User: Here is the target, a HigA family addiction module antidote protein from Verrucomicrobiae: MNLKTNPAAGLIHDELEARGIAASRAAEGMHIPRSRLSDIFGGRKGVSVDTALRIERYLGISASLLMRLQADFDLSKATREKGAELKRTIKPLTV

And here is the starting nanobody: DVQLVESGGGSVQAGGSLRLSCAASGRSFSSYTYAWFRQAPGKEREFVVAIVLRFNFTSYADSVKGRFTISVDNAKDTVYLQMNSLKPEDTAVYYCAARRGATRLREGYDYWGLGTQVTVSS

Predicted starting complex, target first:
């Protein structure tokens, strides 16, 4: 999958918007800095395990789902940035 | 909106298997989260398993993990529950449910089938 934006960030944003919860209020409820949510939504930061657990407690979004989505994004991004080099330098093991 | 019809319930001896089906009709099959719930007589309805189709993400209740498997057939707009190693405590009416979104998997379902009876005898 070619992921241009972080789907974990999108899911969190969509849930806050659907409930009418301001990002600043959510950050206070999760005991995280206000900037952390804005950085996640702005694509400057990913969702860490700790943040995923806090979001699960506050919003009920599965932390496992958030971490799977974050990993998909990280893999997609790394493949775009490093994939050609890895293909050139690492040869598949032959049987 | 989606309409849900369960089938495949029945009676089986402990240790046996059953496969439940949930036919979804309406638009946008793949945009919903689907779940199975069950309710035994005199007990509250309890969560069994959910699948978020958009992300192919599943979450099982601990009591069924390893024995039950949720799956889908996108060509038929149908969700399945394969139930193996059945126990008498699995006896219940099983309900298929659907909701929009992917946030809370154990609650907030808006669309429900009428249920199908599963009876597991000793």

Which site are we looking at?

Advisor: On the target, helices contribute L11, E15, R19, L59, S64, L65, R68 and L69, and a loop adds G60, I61 and S62. Numbering is sequential along each chain, with no antibody scheme. Every structure and outcome here comes from computer prediction, not from an assay.

User: Mutations are always in the nanobody, and the baseline is the best design so far. The start has no reliable pose, so its contacts are unknown. Do F55L, N56L and F57S in CDR2, with T103I in CDR3, sacrifice predicted binding strength?

Advisor: Yes, predicted strength drops. This mutant gives up two aromatic rings, but with no reliable pose either, contacts can't explain the loss.

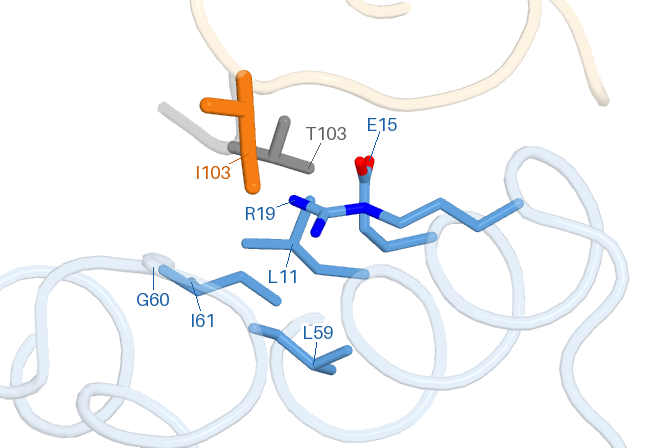
Nanobody T103I with target L11, E15, G60 and I61; close-ups show old side chains in gray, new ones in orange and target residues in blue. Each close-up shows one of several predicted models, with close polar atoms joined by dashes; a bond that most other predictions lack is treated as absent in the text.

User: Do F57T in CDR2 and R104Y in CDR3, again without known contacts, impair modelled binding?

Advisor: Yes, modelled binding is impaired. One ring is lost and another added, but the placement stays uncertain and their effects can't be separated.

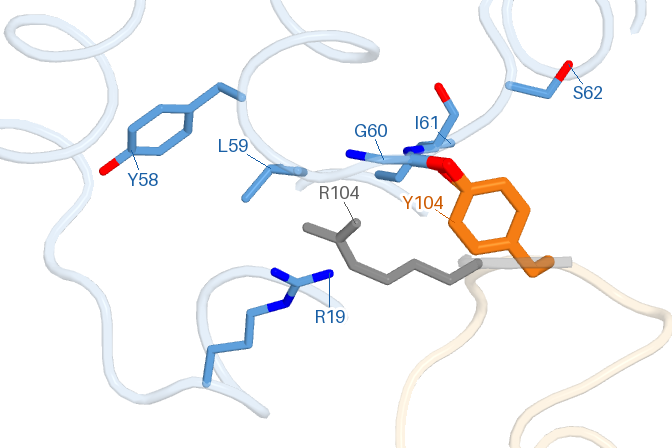
R104Y with target R19, Y58, L59 and G60.

User: Going by the predictions, can I order S30R in CDR1, N56D in CDR2, and G101F and R104N in CDR3 without losing binding?

Advisor: No, binding likely drops. Charges move around and a flexible glycine becomes bulky, but no trustworthy pose shows which matters.

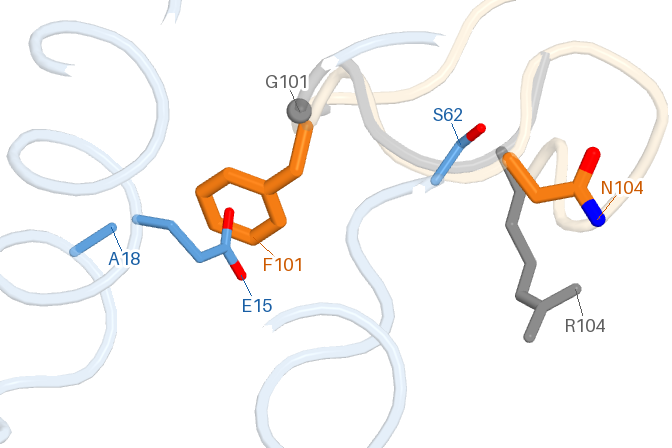
R104N and G101F with target E15, A18 and S62, the old binder superposed on the new pose.

User: Does the mutant with F55R, F57L, A102R and T103A retain, exceed or fall short of the baseline's predicted binding?

Advisor: It falls short in the prediction and remains unplaced. Losing both CDR2 rings while adding two positive charges may hurt, though that is a guess.

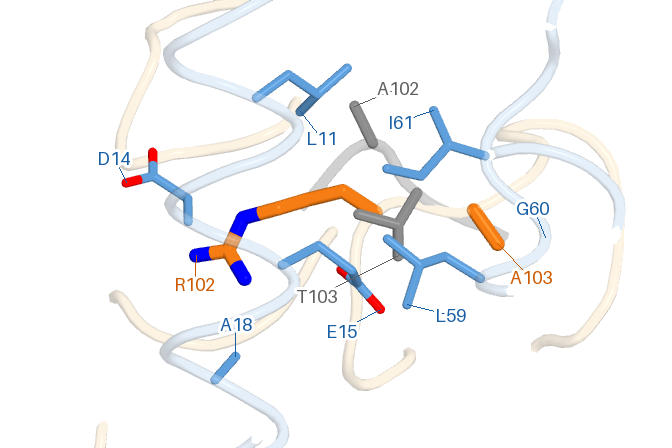
T103A and A102R with target D14, E15, G60 and I61.

User: What is the expected binding outcome of N56G, G101L, T103R and R104L?

Advisor: Probably diminished binding, again with no dependable contacts to explain it. The start remains the baseline.

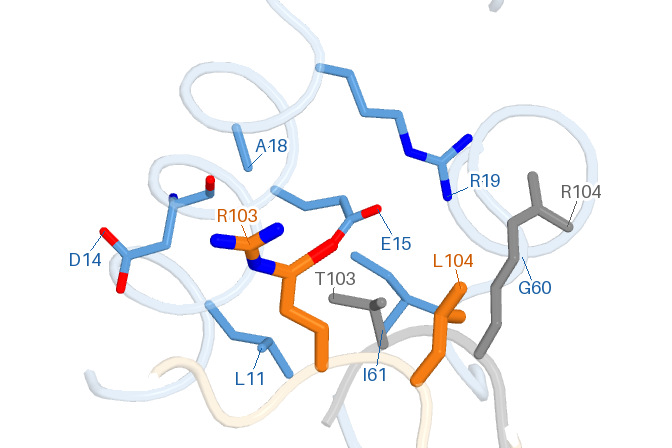
T103R and R104L with target E15, R19, G60 and I61.

User: Are T103A and R104Y, neighbours in CDR3, expected to enhance or reduce affinity?

Advisor: They are expected to enhance it, and this becomes the baseline. A defined pose appears. A103 rests against target G60 and I61, while Y104 lies against target R19, L59 and G60 and forms a backbone-to-backbone hydrogen bond with G60. A small side chain at 103 may let the two backbones approach. Each mutation appeared earlier in a losing mutant that also replaced F57, so the pairing or that ring may matter.

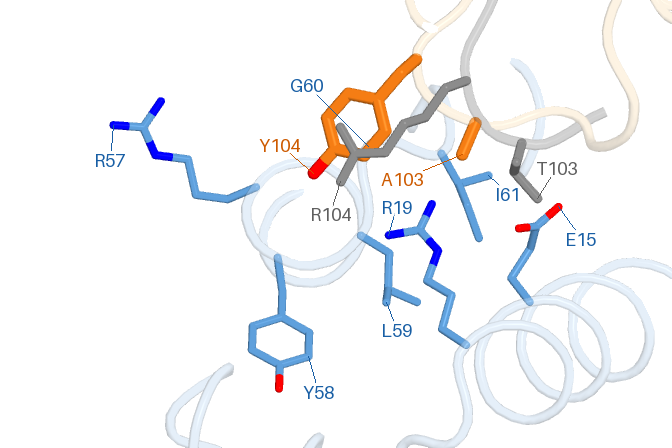
T103A and R104Y with target R19, L59, G60 and I61.

User: Next come R54N, F55G, A102N and A103L. What do those residues touch, and is predicted strength sacrificed?

Advisor: R54 forms a salt bridge with target D14, F55 sits against target L11, L65 and L69, and A102 has a backbone hydrogen bond to target E15. A103 meets the target loop. Predicted strength falls sharply, and the pose dissolves. Plausibly, glycine leaves the leucine patch uncovered, asparagine loses the charge pairing and leucine crowds the loop.

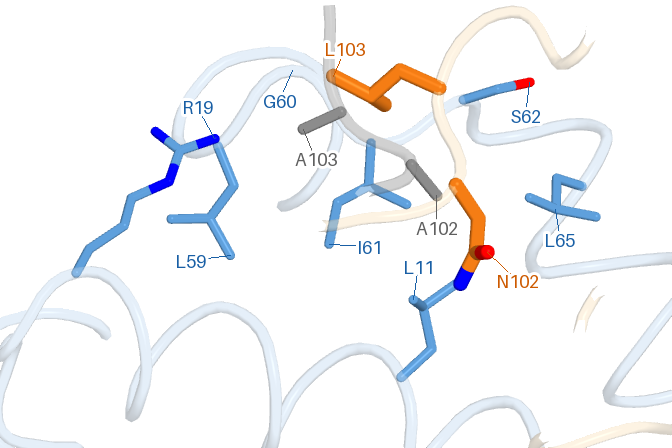
A103L and A102N with target L11, G60, I61 and S62.

User: R100 in CDR3 has no consistent contact, while Y104 touches target R19, L59 and G60. Do R100K and Y104N impair modelled binding?

Advisor: Yes, it is impaired, and the pose becomes uncertain. Lysine keeps the charge, so the lost tyrosine packing is the likelier cause in this setting, though it isn't isolated.

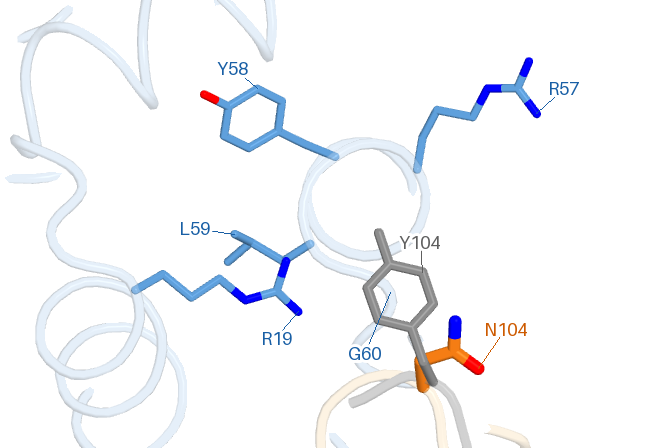
Y104N with target R19, Y58, L59 and G60.

User: F57 leans on target S62, L65 and R68. Can I order R54F, F57W, A103K and Y104S, which also alter the D14 salt bridge and loop contacts, and expect to keep binding?

Advisor: No, binding likely drops a long way, and no reliable pose survives. The salt bridge can't form, and a long, charged lysine may fit poorly where alanine did. Tryptophan's own effect is hidden among these changes.

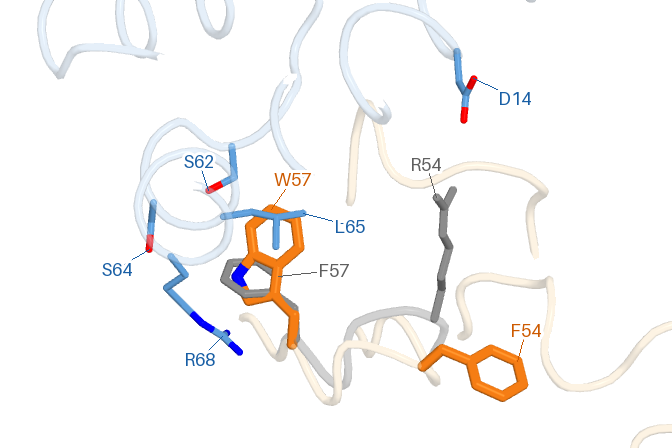
F57W and R54F with target D14, S62, L65 and R68, the mutant superposed on the earlier pose.

User: G101 only grazes target E15, R100 has no regular partner, and F57 sits as before. How does predicted binding with F57Y, R100K and G101S compare with the baseline's?

Advisor: It exceeds it in the prediction, so all three carry forward. Y57 stays against target S62 and L65 and hydrogen-bonds to target S62 and S64. S101 hydrogen-bonds to target E15, while K100 has no lasting contact. The two added hydroxyls plausibly help by reaching polar partners with little extra bulk.

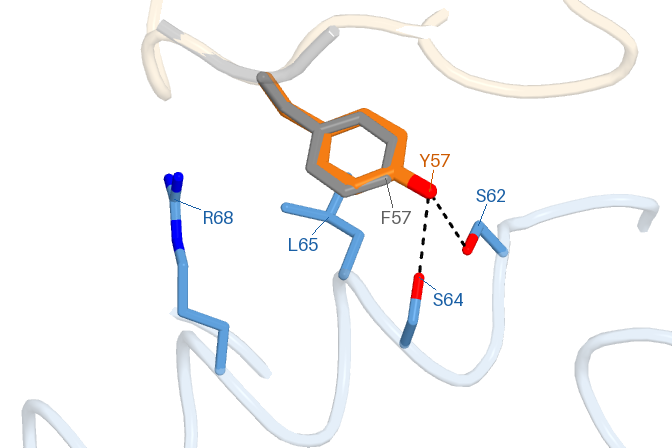
F57Y with target S62, S64, L65 and R68.

User: What is the expected binding outcome of A103W and Y104W?

Advisor: Both old residues hug the target loop at G60, and Y104 here also hydrogen-bonds to the backbone of target Y58. Binding is probably much diminished, and the pose is lost. Such large rings may keep the backbones apart, and tryptophan lacks tyrosine's hydroxyl.

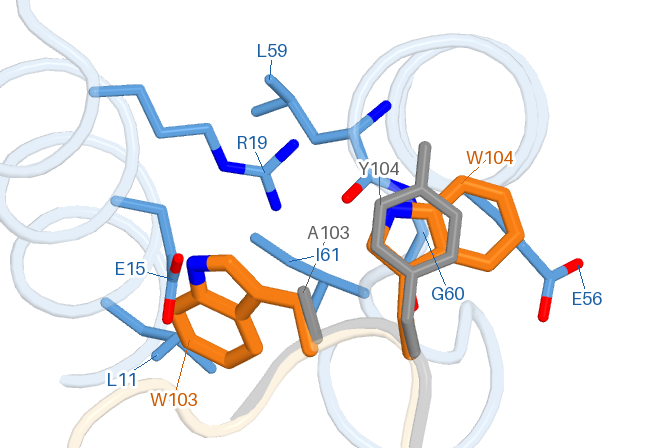
A103W and Y104W with target R19, L59, G60 and I61, the mutant superposed on the earlier pose.

User: Should I expect N56D and Y57D to enhance or reduce affinity?

Advisor: N56 has a backbone hydrogen bond to target R68, and Y57 engages target S62, S64 and L65. Expect a large reduction, with no settled pose. Acids might seem suited to the nearby arginine, but aspartate probably can't replace a ring against L65.

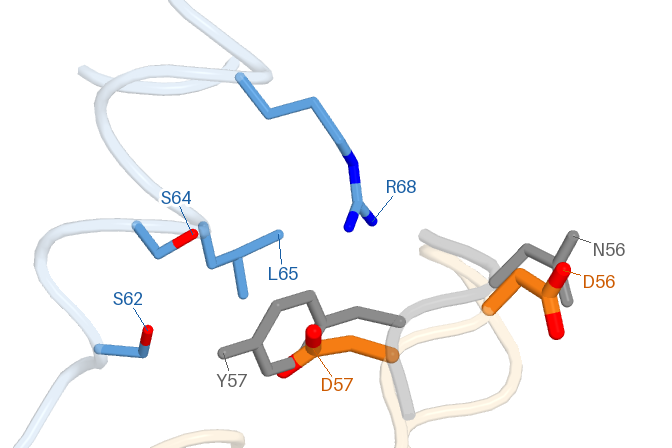
Y57D and N56D with target S62, S64, L65 and R68.

User: N56P, Y57Q, S101Y and A103D change residues touching target R68, L65, E15 and G60, respectively. Do they sacrifice predicted strength?

Advisor: Yes, predicted strength drops heavily, and the placement becomes unreliable. Proline constrains CDR2, glutamine removes the ring, tyrosine may be too large beside E15, and aspartate puts charge against a nonpolar spot. Any could contribute.

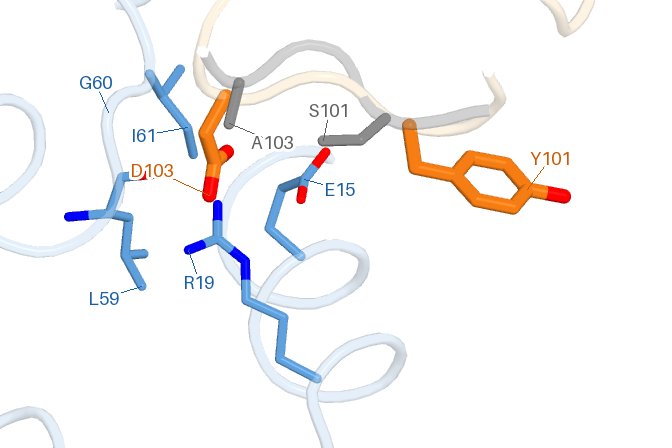
S101Y and A103D with target E15, R19, G60 and I61, the mutant superposed on the earlier pose.

User: Do R54H, F55D, Y57M and Y104H impair modelled binding?

Advisor: The old residues hold target D14, the leucine patch, the serines and the loop, and F55 also has a backbone hydrogen bond to target R68. Modelled binding is severely impaired, with no clear pose. A charged aspartate among leucines is a likely culprit, though several contacts change together.

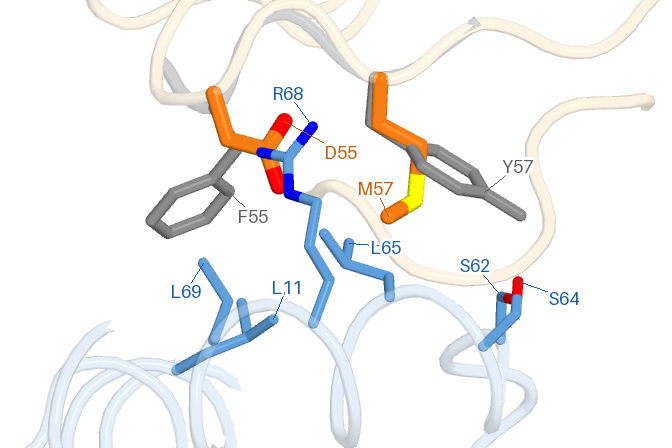
Y57M and F55D with target L11, S62, L65 and L69.

User: Can I order R54G, F55L, A103W and Y104W, at the salt bridge, leucine patch and loop, and expect binding to hold?

Advisor: No, binding likely falls steeply, and the pose goes too. The tryptophan pair already fared badly alone, so this says little about whether leucine could serve at 55.

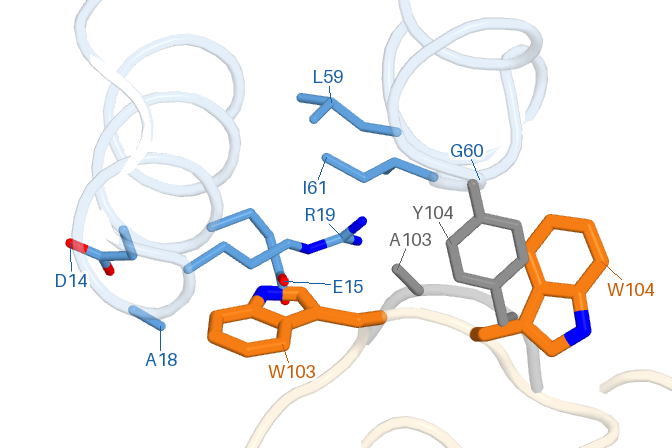
A103W and Y104W with target E15, R19, G60 and I61, the mutant superposed on the earlier pose.

User: R54 pairs with target D14, and Y104 lies along target L59 and G60. Does R54K with Y104S retain, exceed or fall short of the baseline's predicted binding?

Advisor: It falls far short in the prediction and has no dependable pose. Lysine keeps the charge but may miss arginine's geometry, while serine gives up the ring's packing. The baseline stands.

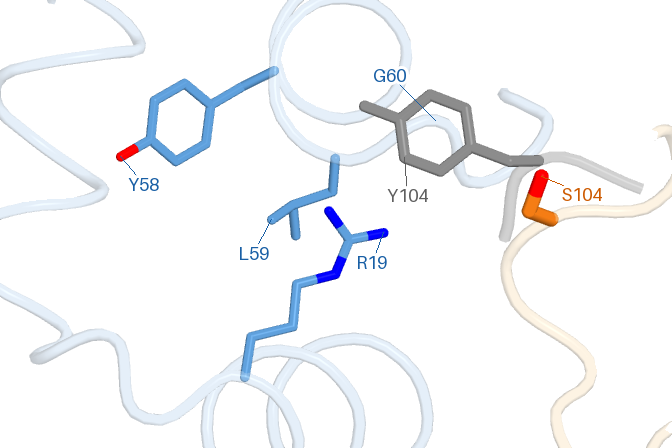
Y104S with target R19, Y58, L59 and G60.

User: Y57 hydrogen-bonds to the target's serines, while S28 in CDR1, L53 in CDR2 and E107 in CDR3 make no consistent contact. What is the expected binding outcome of S28G, L53A, Y57W and E107R?

Advisor: Probably improved binding, making this the baseline. W57 lies against target S64, L65 and R68. The serine hydrogen bonds disappear, as does N56's bond to target R68, so those look dispensable. The broader ring may compensate, but the other three mutations, still without regular contacts, could act indirectly.

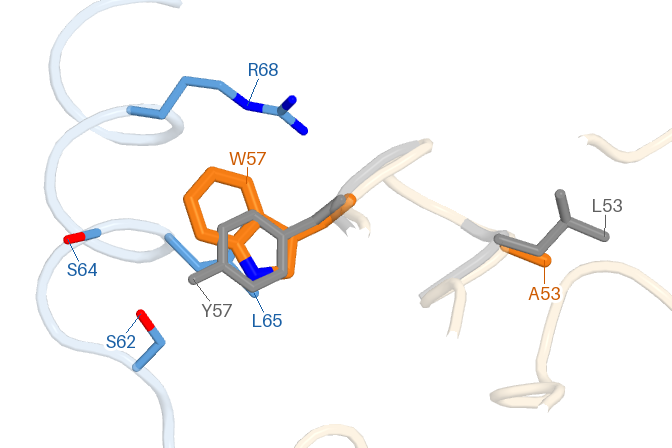
Y57W and L53A with target S62, S64, L65 and R68.

User: W57 sits as you describe, Y104 touches target L59 and G60, and R99 and R106 in CDR3 have no regular partners. Are W57F, R99K, Y104N and R106G expected to enhance or reduce affinity?

Advisor: They are expected to enhance it, and all carry forward. F57 contacts target S62, S64, L65 and R68. N104 loses the packing but keeps the backbone hydrogen bond with target G60, while K99 and G106 have no steady partners. Y104N was in a losing mutant earlier, so its effect may depend on the surrounding sequence. The contacts don't really explain this gain.

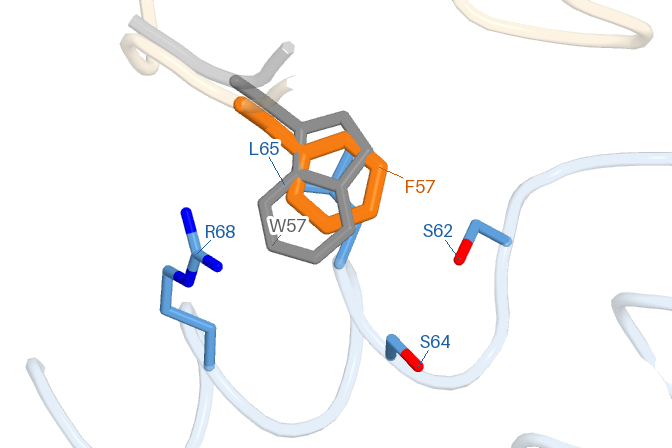
W57F with target S62, S64, L65 and R68.

User: Which design is best overall, and what does this target want?

Advisor: That last mutant is predicted to bind far better than the start, with a moderately confident interface: DVQLVESGGGSVQAGGSLRLSCAASGRGFSSYTYAWFRQAPGKEREFVVAIVARFNFTSYADSVKGRFTISVDNAKDTVYLQMNSLKPEDTAVYYCAAKKSAANLGRGYDYWGLGTQVTVSS

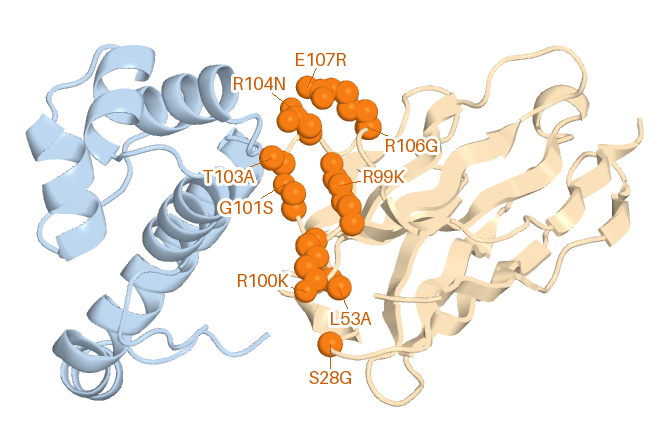
The whole final complex, with the target pale blue, the nanobody pale orange and side chains that differ from the start as orange spheres.

The predictions favor two aromatic residues in CDR2: F55 over target L11, L65 and L69, and a ring at 57 against target L65 and its polar neighbours. Phenylalanine, tyrosine and tryptophan each appear at 57 in an improved design.

In CDR3, they favor a small hydrogen-bond donor, S101, for target E15, and a compact A103 against target G60 and I61. At 104, the constant feature is the backbone bond to target G60, made by tyrosine or, in the final sequence, asparagine.

They disfavor bulk or charge at 103, acids at 55 or 57, and losing either CDR2 ring. Keeping R54 also looks prudent, since every mutant replacing it fared badly, though its salt bridge with target D14 is not among the final design's main contacts. Because mutations always came in groups, each of these preferences is an inference.